A binder for this site on Serratia lactoylglutathione lyase has to cover exposed hydrocarbon while satisfying the acidic and basic side chains around it. Burying leucines and prolines sheds water, but burying a charge without a partner is costly.

Target sequence: MPPFSLKNIDHVVLRVCDPAKSLLFYTRTLGCEIARQRPDLGLVHLRAGSAMIDLVDVNGTLGKQGGEPPDPRRQNVDHVCLRIDPFNEEDLLAYLRSQGIDAARAETRYGAEGEGPSIYLSDPDGNRVELKGPAQ

Starting helical minibinder: QNEEEKKYFIESMQQMKEQIREAREEAEEDDEDEEELEEDIELILLLAFWMFSNYYGKKPNEKDKEKVAKFLLQ

All structures and outcomes here are computed predictions, untested by experiment. Every change is to the binder, and each mutant is compared with the parent, the best design so far.

Q15S/I44V shortens a glutamine that hydrogen-bonds to the backbone of target C17 and rests on D18, and an isoleucine lying against target A20 and L24. Does it make the association less stable?

Yes, the predicted association is less stable, with no reliable pose. Both shorter side chains may fall short of their partners, though their effects cannot be separated.

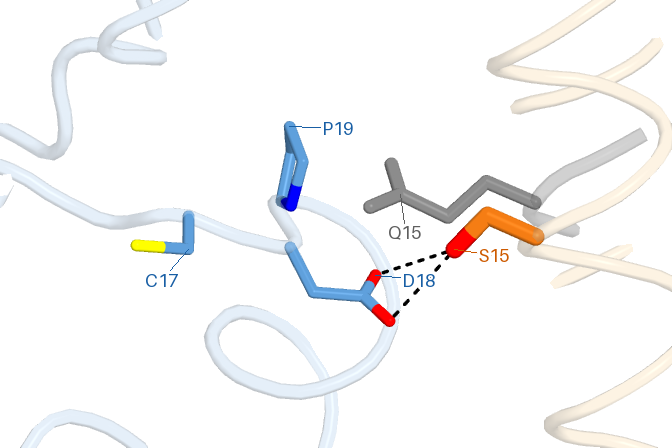
Q15S beside target C17, D18 and P19, with the old side chain gray, the new one orange and target residues blue. In every panel, a dashed line is a polar contact in that particular model; the description keeps to bonds found in a majority of the models.

Y8F/L46D alters a tyrosine that hydrogen-bonds to target D57 and lies along D57, N59 and G60, plus a leucine grazing target I34. Does it improve recognition?

No, predicted recognition is much worse, and the binder's placement becomes uncertain. Phenylalanine lacks the bonding hydroxyl, while aspartate may bring charge against hydrocarbon. Either could be responsible.

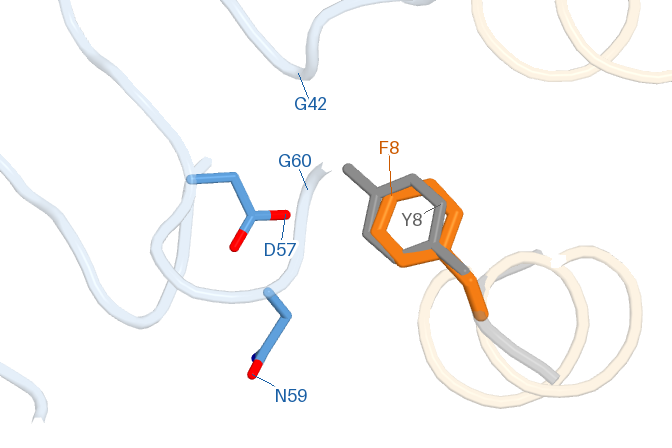
Y8F overlaid on the parent's pose, near target G42, D57, N59 and G60.

M51Q replaces a methionine that only brushes target P39. Is it predicted to strengthen or weaken binding?

It is predicted to weaken it, leaving no dependable pose. So light a contact does not explain the loss.

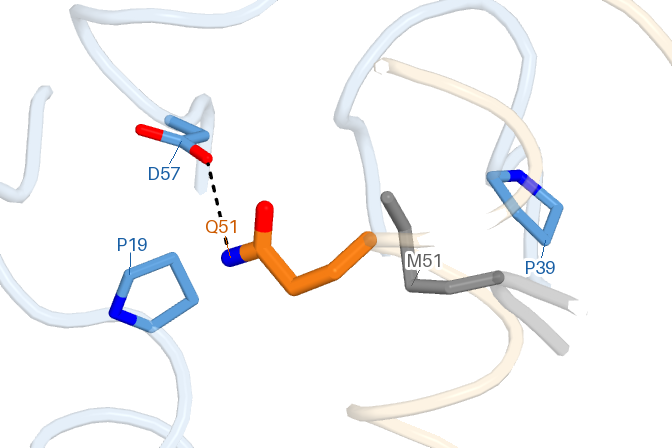
M51Q with target P19, P39 and D57.

E36Q/E39K/D40E changes three acids near target R28. Binder E36 skims R28 and Q99, while E39 and D40 form salt bridges with R28, and D40 also touches target L24. Is this favourable or unfavourable?

It is predicted to be strongly unfavourable, and no clear pose emerges. Removing two negative charges and adding a positive one probably suits the arginine poorly, but no change is tested alone.

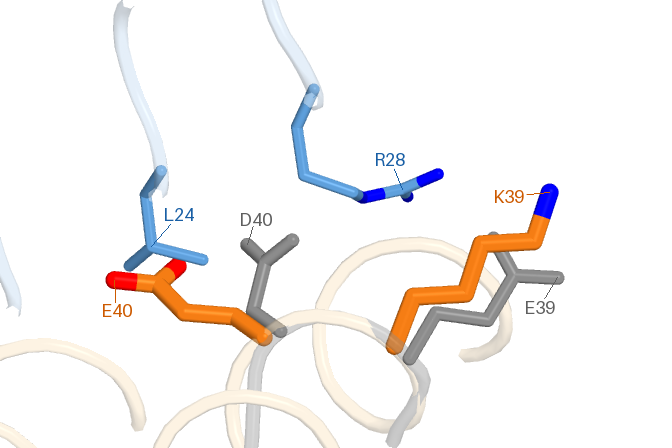
D40E and E39K overlaid on the parent's pose, near target L24 and R28.

I44V/W50G/M51Q combines two earlier changes, beside target A20, L24 and P39, with removal of the tryptophan covering target I34, Q37 and P39. Should it go into affinity maturation?

No, predicted binding falls sharply, with no trustworthy pose. Glycine gives up a broad ring and tends to loosen helices, although M51Q already hurts this parent alone.

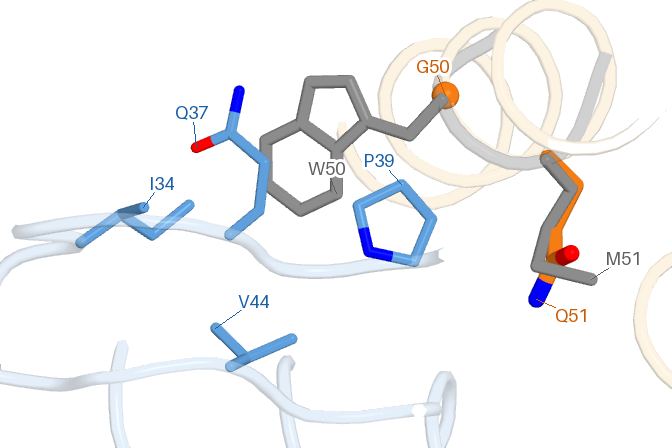
W50G and M51Q overlaid on the parent's pose, near target I34, Q37, P39 and V44.

L47I swaps the leucine nestled against target P19 and A20 for its isomer. Is it beneficial, detrimental or neutral?

It is detrimental in the prediction, and the pose becomes uncertain. Isoleucine is similarly hydrophobic but branches nearer the backbone, which suggests that shape matters here.

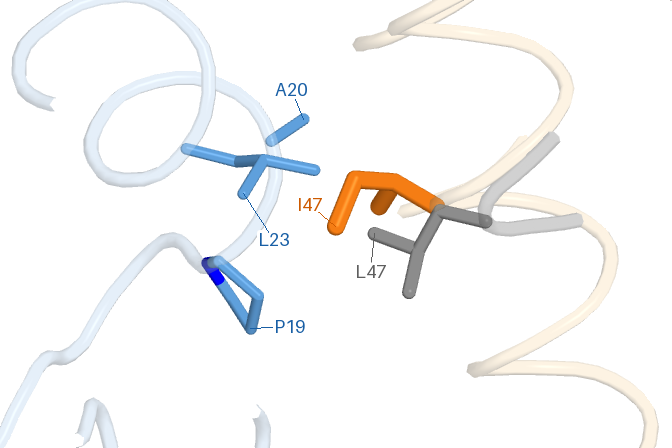
L47I with target P19, A20 and L23.

E39D/D40W/W50F alters both acids bridging to target R28 and the tryptophan over target I34, Q37 and P39. Does it destabilize the association?

Yes, the modelled association is far less stable and has no settled geometry. Tryptophan at binder position 40 cannot form a salt bridge, and phenylalanine at 50 offers less surface. Both are plausible causes.

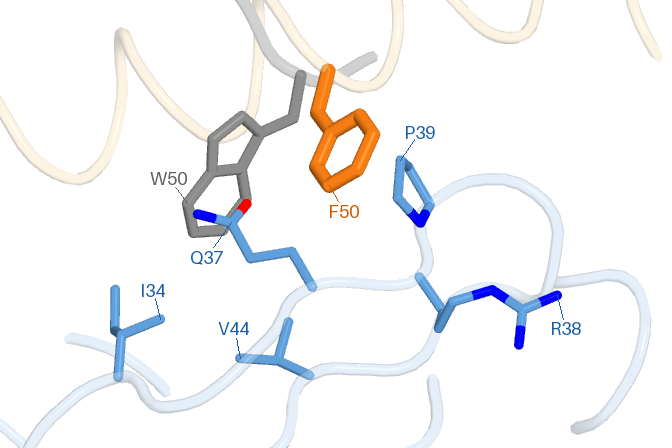
W50F with target I34, Q37, R38, P39 and V44.

Q15N/Q19W changes the glutamine bonded to the backbone of target C17 and another that hydrogen-bonds to target D18 and leans on K21. Does recognition improve?

No, predicted recognition worsens, without a credible pose. Asparagine may not reach the backbone, or tryptophan may be too bulky for this polar spot.

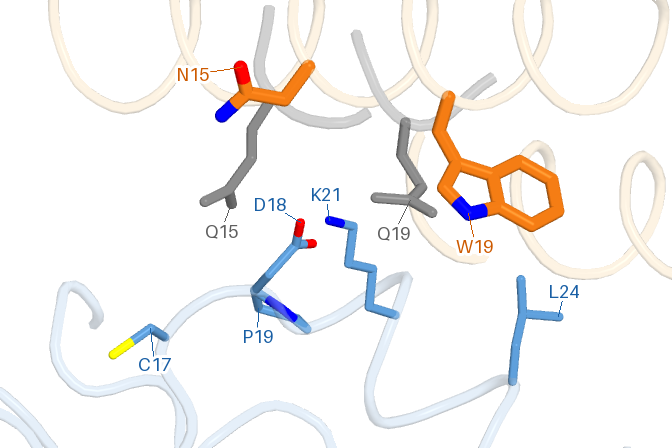
Q19W and Q15N with target C17, D18, P19, K21 and L24.

Q15K puts lysine in place of the amide that meets target C17 and D18. Should we expect stronger or weaker binding?

Weaker binding is predicted, and the binder is not placed reliably. An acid nearby is apparently not enough to favour lysine. Since serine and asparagine also appear in losing mutants, glutamine's combination of reach and amide chemistry may matter.

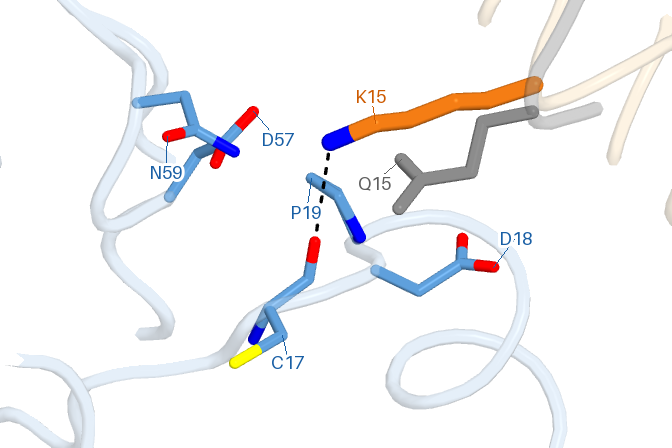
Q15K with target C17, D18, P19, D57 and N59.

E4Q/Y8K replaces a glutamate paired with target K64 and the tyrosine on target D57, N59 and G60. Is the pair favourable or unfavourable?

It is very unfavourable by prediction, yielding no firm pose. Glutamine gives up the charge pairing, and lysine, though it could pair with D57, lacks a flat ring to lay on the loop. Their shares of the loss are unknown.

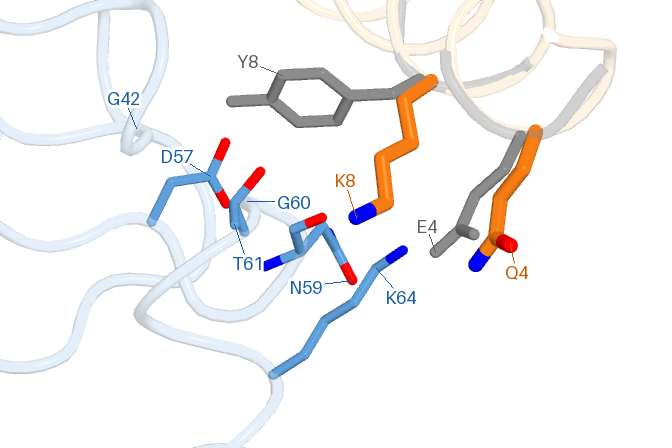
Y8K and E4Q overlaid on the parent's pose, near target G42, D57, N59, G60, T61 and K64.

Q19N/K67R shortens the amide touching target D18 and K21, and exchanges a third-helix lysine that has no steady target contact. Does it belong in affinity maturation?

Yes, predicted binding improves greatly, and this mutant becomes the parent. Binder N19 keeps both contacts, while R67 makes no lasting one. Elsewhere, binder E22 gains a salt bridge to target K21, and binder E36 a hydrogen bond to target Q99. The shorter amide may let the helix seat better, but neither change can be credited alone.

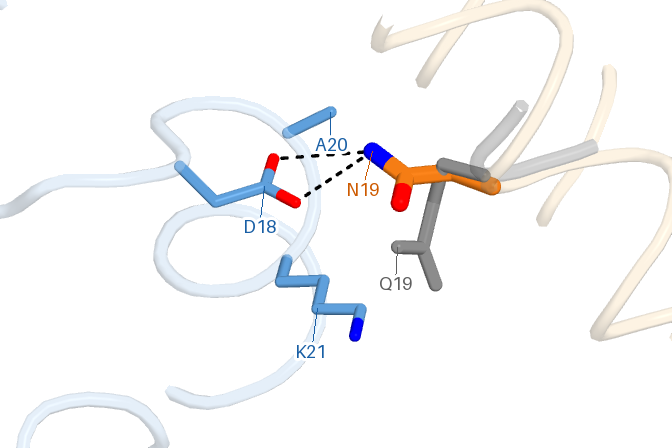
Q19N with target D18, A20 and K21.

M16F/E36R/L47R changes a methionine grazing target A20, the glutamate now bonded to target Q99, and the leucine on target P19 and A20. Which label fits: beneficial, detrimental or neutral?

Detrimental, with a large predicted loss and no convincing pose. The arginines are the likelier culprits, since one would sit on a nonpolar patch and the other near the like charge of target R28.

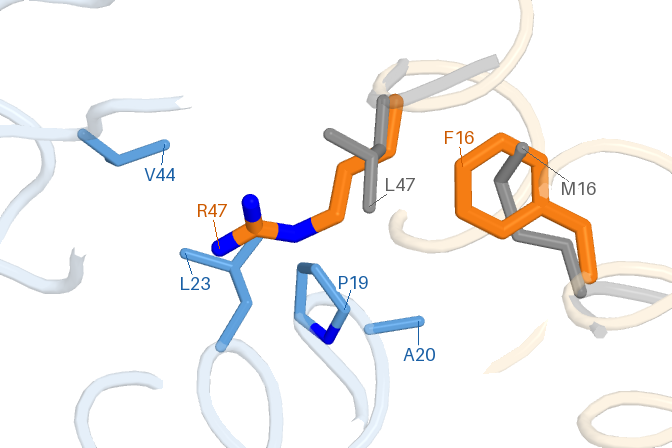
L47R and M16F overlaid on the parent's pose, near target P19, A20, L23 and V44.

Q15S/E36K/W50F alters the binder's hydrogen-bond partners for target C17 and Q99, and the tryptophan now resting on target I34, Q37 and V44. Is the association less stable?

Yes, it is predicted to be much less stable, with the pose unresolved. Lost reach, positive charge near target R28 and a smaller ring could each contribute.

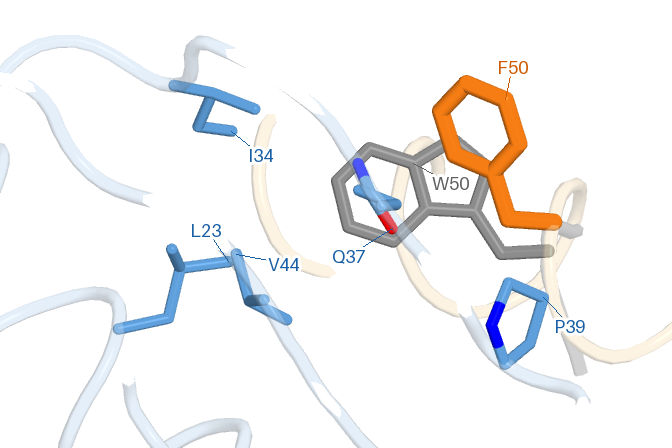
W50F with target L23, I34, Q37, P39 and V44.

E39D shortens an acid that lies against target R28 and forms a salt bridge with it. Does this improve recognition?

No, predicted recognition is about the same, and the parent stays. Aspartate keeps both interactions, so charge seems to matter more than length here. This also suggests that the other changes drove the loss in E39D/D40W/W50F.

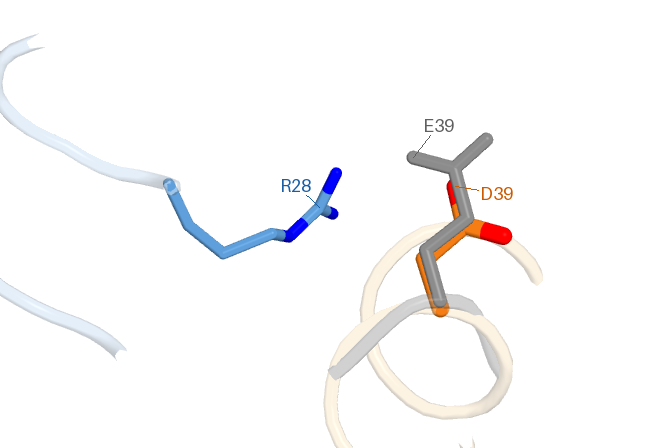
E39D with target R28.

L73K replaces a third-helix leucine with no persistent target contact. Is it predicted to strengthen or weaken binding?

It is predicted to strengthen it, and is carried forward. Binder K73 has no steady contact either, and the bond from binder E36 to target Q99 disappears, so the contacts do not explain the gain.

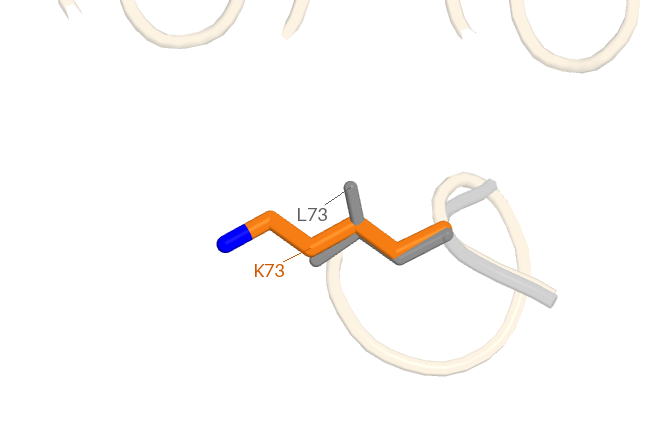
L73K, with no target residue close enough to draw.

M16F/E36D/M51Q changes the methionines brushing target A20 and P39, and a glutamate that now makes a backbone hydrogen bond with target R28. Is it favourable or unfavourable?

It is predicted to be favourable, and is kept. Binder D36 retains that bond and adds a salt bridge to R28, while F16 and Q51 still touch only lightly. Binder N19 shifts its packing from target K21 to A20, and binder L47 from target P19 to L23. Binder L43 loses target L23, and binder E22 approaches the like-charged target D18. The new bridge is a plausible source of the gain, though it is not isolated. M51Q hurt the starting design, so its effect may depend on context or be outweighed here.

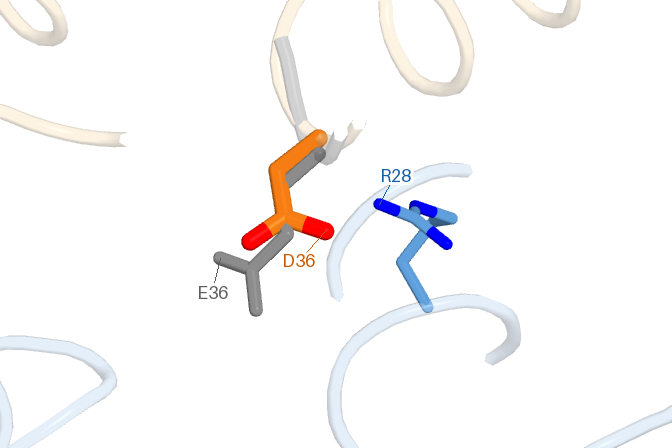
E36D with target R28.

That mutant is the best overall. It carries M16F/Q19N/E36D/M51Q/K67R/L73K, has a confidently modelled interface, and is predicted to bind far better than the start.

Final sequence: QNEEEKKYFIESMQQFKENIREAREEAEEDDEDEEDLEEDIELILLLAFWQFSNYYGKKPNEKDKERVAKFLKQ

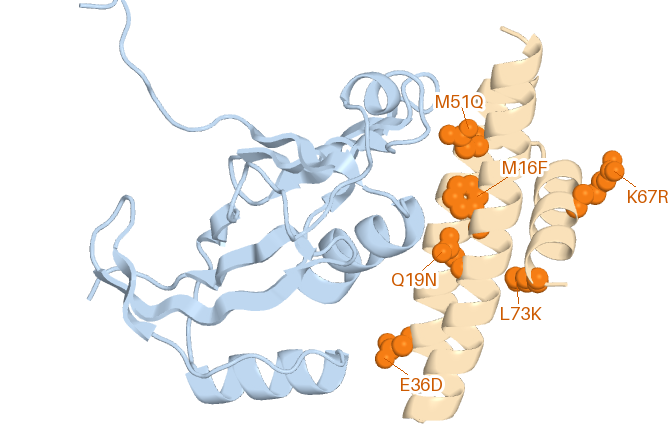
The final complex, with the target pale blue, the binder pale orange and side chains that differ from the start as orange spheres.

The predictions favour a nonpolar centre with well-matched polar edges. On the binder's second helix, L43, I44 and L47 cover the patch formed by target A20, L23 and L24, with leucine preferred to isoleucine at 47. The broad ring of binder W50 spans target I34, Q37, P39 and V44, and binder N54 rests on target P39 and D40. Acids at binder positions 36, 39 and 40 surround target R28, and either length serves at 39.

On the first helix, the favoured set is Y8 for target D57 and its neighbouring loop, Q15 for the backbone of target C17, N19 for target D18, and E22 for target K21. The predictions argue against lysine at binder position 15 and, less directly because those changes came in groups, against positive charge near target R28, charge in the nonpolar centre, and loss of the tyrosine or tryptophan.